# Antibody Fv variants against an HTH luxR-type domain-containing protein

The target is an HTH luxR-type domain-containing protein from Actinomycetes, possibly a single domain of it.

Target sequence: MRRPSDPVHRLSYREREVLALIAEGHSNTAIAKRLVVSEAAVGKHIGNILAKLDLPPADDVNRRVLAVLAYLRHSDD

Starting Fv, numbered sequentially along its heavy (H:) and light (L:) chains: VH: EVQLVESGGGLVKPGGSLKLSCAASGFTISKHRMSWVRQSPEKRLEWVATILQVFDLTYYPDSVKGRFTISRDNAKNTLYLQMSSLRSDDTAIYYCTRQLYGTYAMDYWGQGTILTVSS VL: DIVVTQSPKFMSTSAGDRVSITCKARQDVDDSLNWYQQKPGQSPKLLIYRASTRHTGVPDRFTGSGSGTDFTLTISSVQSEDVADYFCQQSLFRSYTFGAGTKLELK

Predicted complex (target, then binder):
């Protein structure tokens, strides 16, 4: 049996929206504007995404890479 | 050469259903945001559906939400718009569009397919 | 939905004239404002994206400017092939909205 909790299943709808915008190359400022939320809220969503994907802490560039790699691993399934 | 070819338009009575297709060539549909945009007889343009390449997230305006469903078949490189509960103000030319990465401007449009909703 | 208001609705001009079409968004859309041209009997074509970037193959006489809420499309010397409808469109928010259009004709 495959792992019962696919990483995508652990993400909320809003978290999937944020990750989609990250995968499309948007900055936190751009994501905040497009979703009509604060940059602080975007940062919190990214932190939650990384936690739910069991990814280690990294700088903003590395965290974006790790989140996108998690998305790509899911897409290849 | 990028091409988008819509089909499936026709005459439908109010309350009816219809499914539009958009055959894409020259690019891989699963790698782009794709949209449907309609143009009324008064030439007003209205966006009606988007599907994202990421997570297959979909977005709709309130005017069609719950009645229209965008989908795609990646193996056939084809985009779809399933329409139900059609009304006379859904009468329009329906265009399939591809969106630029990042900016989402619609850089390619098909020739359109005509939907007429009339009793 | 972000209303974008386009003016004028109709413009009649002479070949070689400079014309401007304006688009006003009700909210700040940064530079996420695009312009489309639709010639008679054709589908729309992208002219300008991100307020001022010309799409591939668009002649230099087409210039986009503005940011935030106020945007302008300028045609520096109108040619006969520029007879068309012109539409602005905001693409910042997930609900894309178009202006009502401007019909450009030559006298």
């Amino acid at each position: 049996m495959r792992r019962p909790s696919d990483p995508v299943h652990r993400l909320s709808y809003r978290e999937r929206e944020v990750l989609a915008l990250i995968a499309e190359g948007h900055s936190n400022t751009a994501i905040a504007k497009r979703l009509v939320v604060s940059e602080a809220a975007v940062g919190k969503h990214i932190g939650n995404i990384l936690a739910k994907l069991d990814l280690p802490p990294a700088d903003d560039v590395n965290r974006r890479v790790l989140a996108v790699l998690a998305y790509l691993r899911h897409s290849d399934d | 050469e990028v091409q988008l070819v819509e089909s499936g338009g026709g005459l439908v009575k109010p309350g009816g259903s219809l499914k539009l297709s958009c055959a894409a060539s020259g690019f891989t549909i699963s790698k782009h945001r794709m949209s449907w945009v309609r143009q009324s007889p008064e030439k007003r343009l209205e966006w009606v559906a988007t599907i994202l390449q990421v997570f297959d997230l979909t977005y709709y305006p309130d005017s069609v939400k719950g009645r229209f469903t965008i989908s795609r078949d990646n193996a056939k490189n084809t985009l779809y718009l399933q329409m139900s509960s059609l009304r006379s103000d859904d009468t329009a030319i329906y265009y399939c569009t591809r969106q630029l990465y990042g900016t989402y401007a619609m850089d390619y449009w098909g020739q359109g397919t005509i939907l007429t909703v009339s009793s | 939905d972000i209303v974008v208001t386009q003016s004028p609705k109709f413009m009649s001009t002479s070949a070689g004239d400079r014309v401007s079409i304006t688009c006003k968004a009700r909210q700040d859309v940064d530079d996420s404002l695009n312009w489309y041209q639709q010639k008679p009997g054709q589908s729309p074509k992208l002219l300008i994206y991100r307020a001022s970037t010309r799409h591939t193959g668009v002649p230099d006489r087409f210039t986009g400017s503005g940011s935030g809420t106020d945007f302008t499309l300028t045609i520096s010397s109108v040619q006969s092939e520029d007879v068309a409808d012109y539409f602005c469109q905001q693409s910042l928010f997930r609900s894309y909205t178009f202006g009502a259009g401007t019909k450009l004709e030559l006298k």

All structures and outcomes here are computed predictions, not laboratory measurements.

## 1. H:Tyr101Phe

For binding to the target, H:Tyr101Phe is predicted to be beneficial. In CDR-H3, the tyrosine packs against target Glu24 and hydrogen-bonds to the backbone of target Ala23. Phenylalanine keeps the packing and gives up the bond, while H:Lys31 gains a salt bridge to target Asp76. The hydroxyl seems dispensable, although these contacts do not settle why removing it helps. The variant becomes the running best.

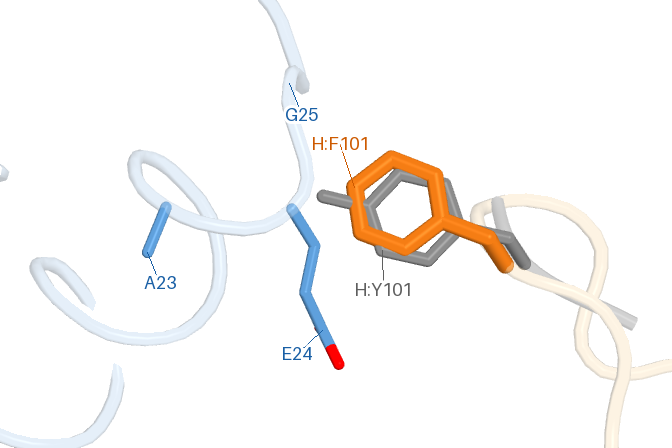
H:Tyr101Phe beside target Ala23, Glu24 and Gly25, with the old side chain in gray, the new one in orange and target residues in blue. Only one of the repeated predictions is pictured each time, with dashes for its possible hydrogen bonds; only those that persist from model to model count as bonds in the text.

## 2. H:Lys31Arg

No effect on affinity is expected from H:Lys31Arg. The CDR-H1 lysine forms a salt bridge with target Asp76, whereas arginine, despite having the same charge, makes no persistent target contact. That bridge therefore probably contributes little. The running best keeps lysine.

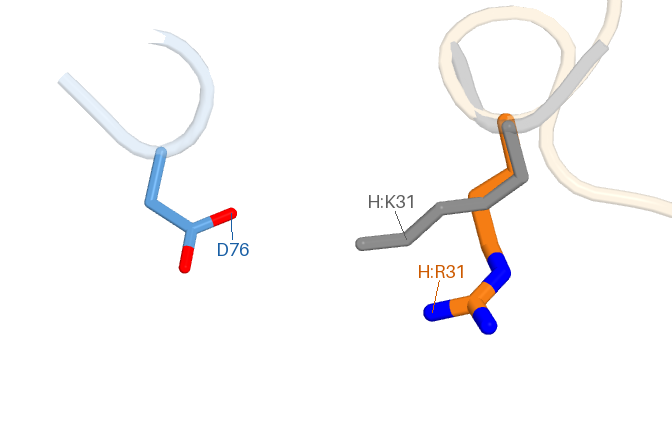
H:Lys31Arg with target Asp76.

## 3. H:Arg33His

In the presence of H:Arg33His, predicted binding appears greatly diminished. The CDR-H1 arginine forms a salt bridge with target Glu24, and with histidine the complex cannot be modelled reliably. Histidine is shorter and mostly uncharged at neutral pH, so it is probably a poor partner for this carboxylate. The change is dropped.

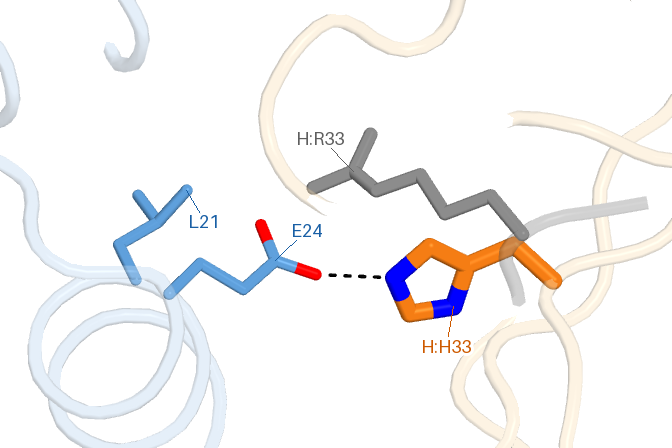
H:Arg33His with target Leu21 and Glu24.

## 4. H:Leu57Phe

As a result of H:Leu57Phe, much of the predicted affinity is lost. The CDR-H2 leucine lies against Tyr13, Arg16 and Glu17 on a target helix. The phenylalanine variant has no dependable binding arrangement. Both side chains are hydrophobic, which suggests that the larger, rigid ring does not fit the space. Leucine stays.

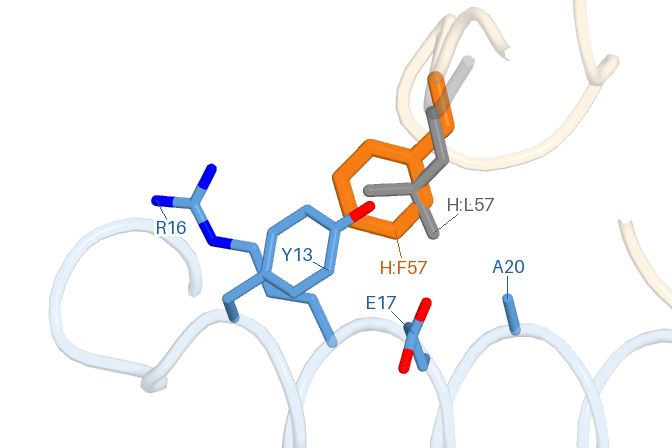
H:Leu57Phe with target Tyr13, Arg16, Glu17 and Ala20.

## 5. L:Leu92Lys

For binding to the target, L:Leu92Lys is predicted to be strongly detrimental. The CDR-L3 leucine packs against target Lys33 and Arg34, and its backbone hydrogen-bonds to the latter. With lysine, the placement of the Fv is uncertain. Leucine can rest on the aliphatic stems of these basic residues, whereas another positive charge is likely to repel them. The running best is unchanged.

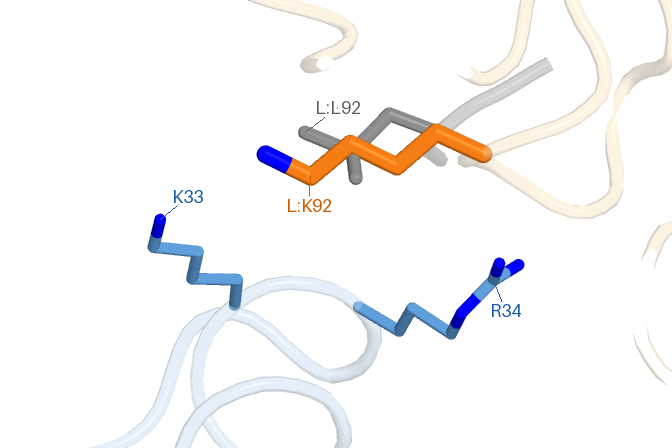
L:Leu92Lys with target Lys33 and Arg34.

## 6. H:Gly102Pro

The expected effect of H:Gly102Pro on affinity is strongly detrimental. In the running best, this CDR-H3 glycine only grazes target Glu24, His26 and Arg34, yet proline leaves no reliable model of the complex. Proline restricts the backbone and lacks an amide hydrogen, so it may distort a loop that also carries H:Phe101 and H:Tyr104. The change is not kept.

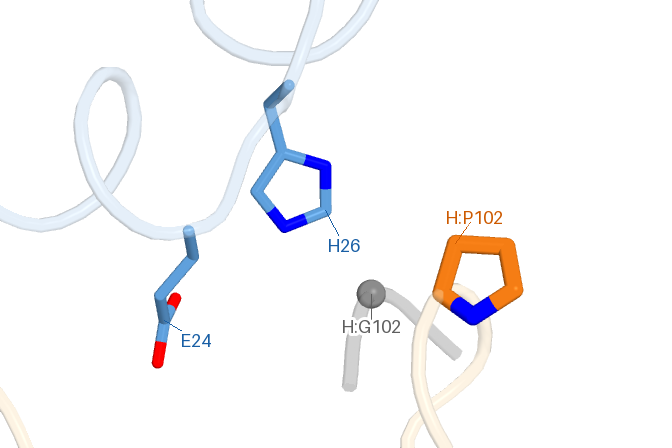
H:Gly102Pro with target Glu24 and His26.

## 7. H:Tyr104Phe

In the presence of H:Tyr104Phe, modelled binding appears diminished. The CDR-H3 tyrosine hydrogen-bonds to target Glu24 and His26 and packs against target Glu24 and Arg34. Phenylalanine retains the packing and extends it to target Leu21, but loses the hydrogen bonds. Nearby, H:Phe101 gains packing with target Ala23, and the H:Gly102 backbone bonds to target His26. These gains apparently do not make up for the hydroxyl, and tyrosine stays.

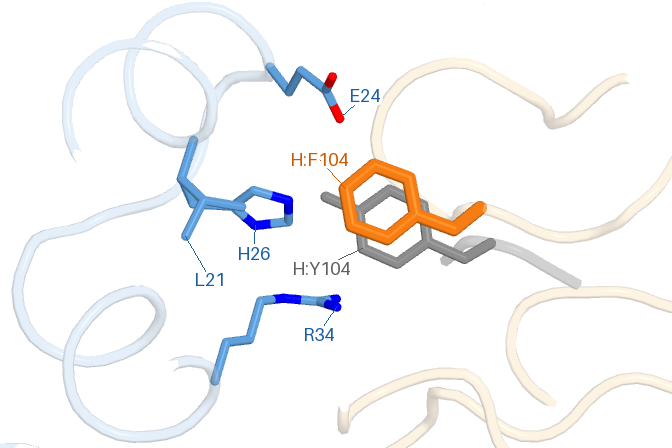
H:Tyr104Phe with target Leu21, Glu24, His26 and Arg34.

## 8. H:Gln53Leu

As a result of H:Gln53Leu, predicted affinity is lost. The CDR-H2 glutamine hydrogen-bonds to target Glu24, and leucine merely packs against that residue. A backbone hydrogen bond to target Tyr71 is present in both designs. The likely cost is covering an acidic group without supplying a donor. The running best keeps glutamine.

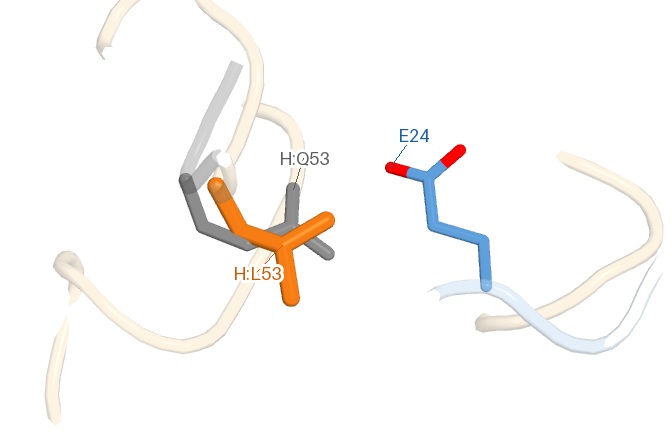
H:Gln53Leu with target Glu24.

## 9. H:Gly102Asn

For binding to the target, H:Gly102Asn is predicted to be beneficial. Where glycine makes only glancing contact, the asparagine side chain hydrogen-bonds to the backbone of target Glu24 and to target His26. Its own backbone also bonds to that histidine. A small amide seems well matched to the polar groups where the target helix turns into a loop, and unlike proline it leaves the binder backbone free to adapt. This variant becomes the running best.

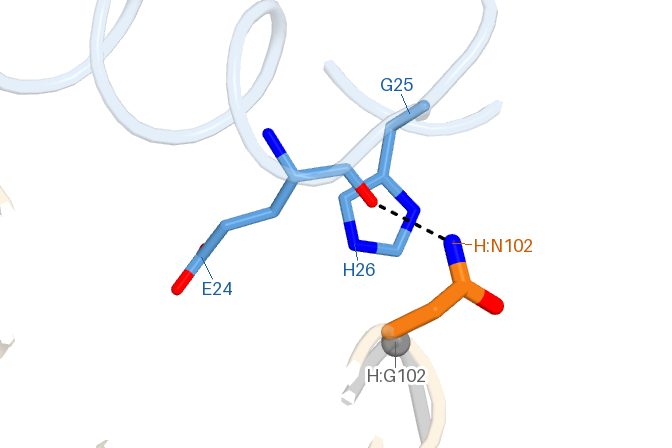
H:Gly102Asn with target Glu24, Gly25 and His26.

## 10. H:Tyr59Phe

The expected effect of H:Tyr59Phe on affinity is strongly detrimental. The CDR-H2 tyrosine both packs against target Glu17 and hydrogen-bonds to it. With phenylalanine, no binding mode is predicted with confidence. Since only the hydroxyl is removed, its bond to the glutamate is probably an important anchor. The change is dropped.

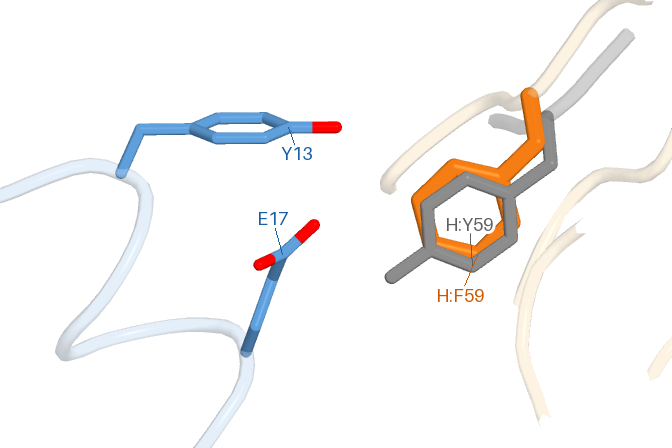
H:Tyr59Phe with target Tyr13 and Glu17.

## 11. H:Arg33Val

In the presence of H:Arg33Val, predicted binding appears diminished. Valine hardly reaches target Glu24, and the salt bridge made by arginine disappears. Together with the histidine variant, this points to a need for a long, positive side chain. The contacts do not explain why valine costs less, and the two changes are made in different running bests. Arginine stays.

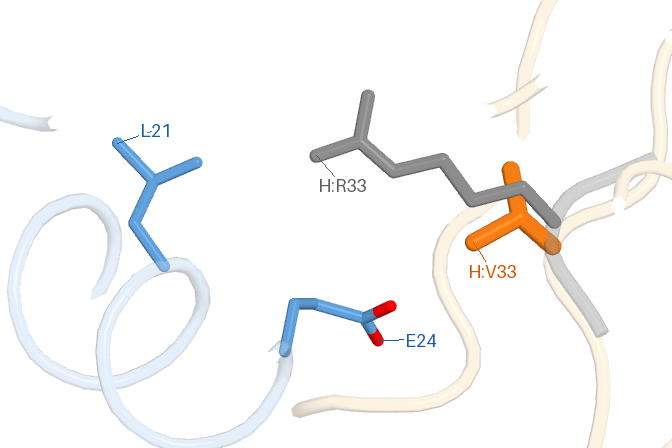
H:Arg33Val with target Leu21 and Glu24.

## 12. H:Val54Lys

As a result of H:Val54Lys, substantial predicted affinity is gained. The CDR-H2 valine packs against target Ala20 and Tyr71. Lysine packs against target Tyr71 and Leu72 and hydrogen-bonds to the backbones of both and of target His74. These residues lie where a helix ends, and the free carbonyls at such a site are plausibly good partners for an ammonium group. H:Asp56 now sits near the like charge of target Asp76, but any penalty seems outweighed. The variant becomes the running best.

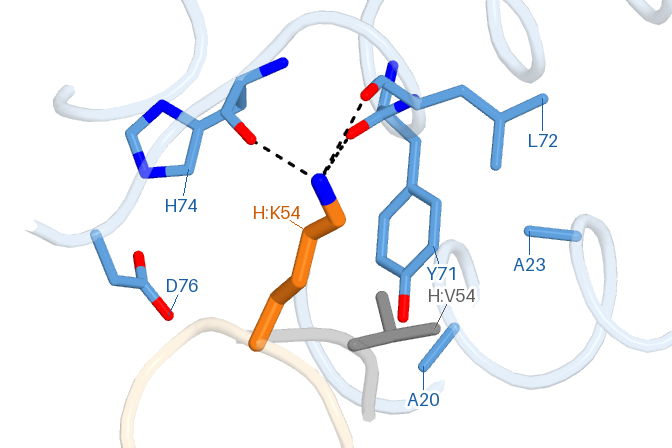
H:Val54Lys with target Ala20, Ala23, Tyr71, Leu72, His74 and Asp76.

## 13. H:Lys54Thr

For binding to the target, H:Lys54Thr is predicted to be strongly detrimental. Threonine packs against target Tyr71 and Ser75 but makes none of the hydrogen bonds that lysine forms with the target backbone. H:Asp56 is no longer close to target Asp76, which does not rescue the variant. Threonine is short and branched like valine, so a polar group alone seems insufficient without the reach and charge of lysine. The running best is unchanged.

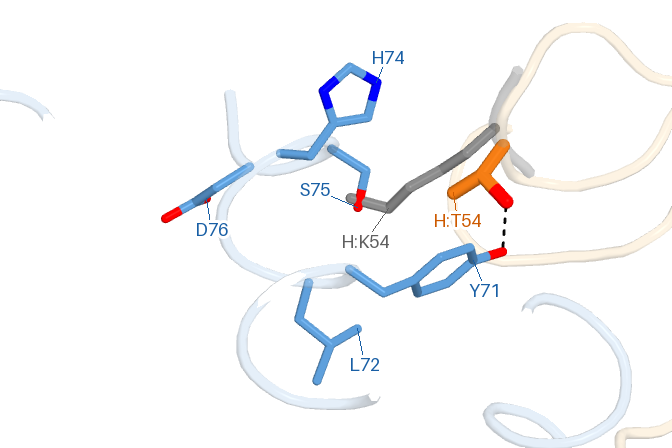
H:Lys54Thr with target Tyr71, Leu72, His74, Ser75 and Asp76.

## 14. H:Phe55Asp

The expected effect of H:Phe55Asp on affinity is detrimental. The CDR-H2 phenylalanine packs among target Val8, Arg16, Leu19, Tyr71 and His74, and its backbone hydrogen-bonds to target Asp76. Aspartate holds no lasting contact, and the adjacent H:Lys54 loses its interactions with target Leu72 and His74. The ring probably both fills a largely nonpolar patch and positions its neighbor, which a short carboxylate cannot do. Phenylalanine stays.

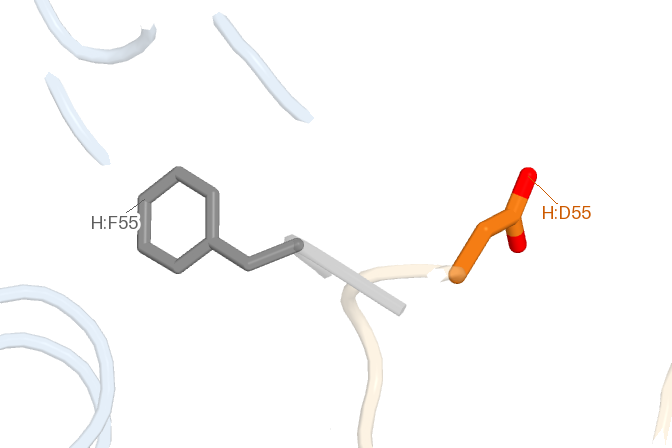
H:Phe55Asp, with the old binder superimposed on the new pose and no target residue near enough to be drawn.

## 15. L:Phe93Ser

In the presence of L:Phe93Ser, modelled binding appears unaffected. The CDR-L3 phenylalanine packs against Val36 in a target loop, while serine makes no consistent contact. This hydrophobic contact thus seems to add little. The change is not carried forward.

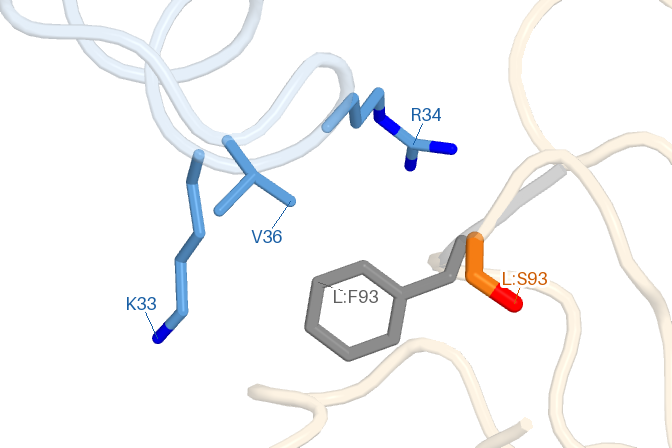
L:Phe93Ser with target Lys33, Arg34 and Val36.

## 16. H:Leu57Ile

As a result of H:Leu57Ile, predicted affinity is neither gained nor lost. Isoleucine packs against target Tyr13, Arg16 and Glu17, just as leucine does. Set beside the phenylalanine variant, this suggests that the site tolerates different branching in an aliphatic side chain of the same size more readily than an aromatic ring. The running best keeps leucine.

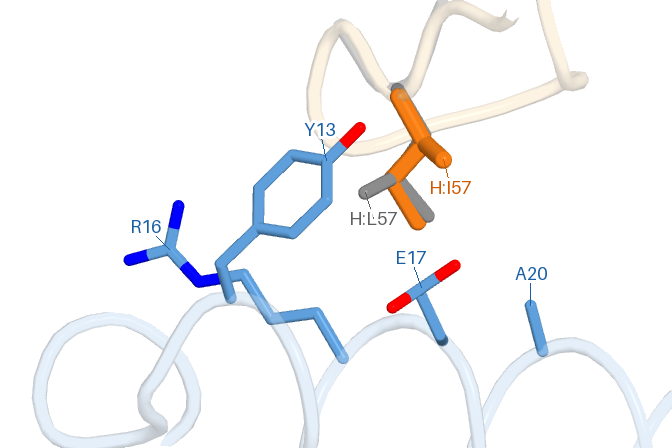
H:Leu57Ile with target Tyr13, Arg16, Glu17 and Ala20.

## Final design and target preferences

The best design overall is variant 12, which carries H:Tyr101Phe, H:Gly102Asn and H:Val54Lys. It is predicted to bind far better than the starting Fv, and its interface is modelled with confidence.

Final sequence: VH: EVQLVESGGGLVKPGGSLKLSCAASGFTISKHRMSWVRQSPEKRLEWVATILQKFDLTYYPDSVKGRFTISRDNAKNTLYLQMSSLRSDDTAIYYCTRQLFNTYAMDYWGQGTILTVSS VL: DIVVTQSPKFMSTSAGDRVSITCKARQDVDDSLNWYQQKPGQSPKLLIYRASTRHTGVPDRFTGSGSGTDFTLTISSVQSEDVADYFCQQSLFRSYTFGAGTKLELK

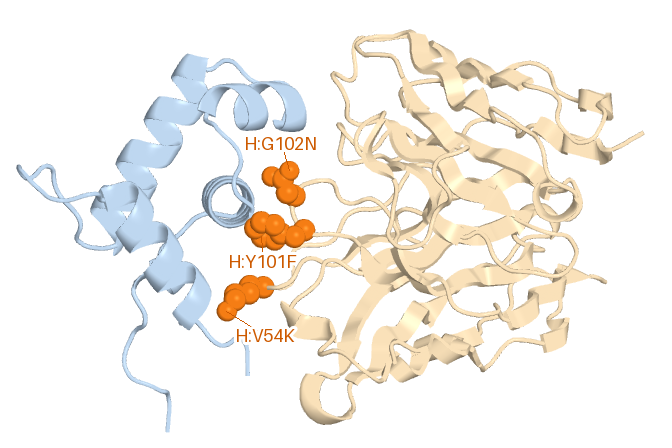
The whole final complex, with the target in pale blue, the binder in pale orange and side chains that differ from the start as orange spheres.

The predictions favor a binder that meets the target's acidic residues with positive charges and hydrogen-bond donors. Target Glu24 is central, engaging H:Arg33, H:Gln53 and H:Tyr104, while target Glu17 pairs with H:Tyr59 and L:Arg94. Exposed target backbone offers further anchors, suiting the long, positive H:Lys54 at target Tyr71, Leu72 and His74, and the small amide of H:Asn102 near target Glu24 and His26.

Nonpolar side chains are favored at specific sites. H:Phe55 suits the patch around target Val8, Leu19 and Tyr71, position H:57 takes leucine or isoleucine, and position H:101 does better with phenylalanine than tyrosine. L:Leu92 suits the stems of target Lys33 and Arg34. In the final model, that lysine also forms salt bridges with L:Asp28 and L:Asp30, and that arginine hydrogen-bonds to L:Ser32 and the CDR-L3 backbone, though the aspartates and the serine are untested. The contacts made by H:Lys31 and L:Phe93 appear dispensable.

The predictions disfavor removing the polar groups at H:53, H:59 and H:104, or shortening the basic side chains at H:33 and H:54. They also argue against an aromatic ring at H:57, proline at H:102, an acid at H:55 and a positive charge at L:92.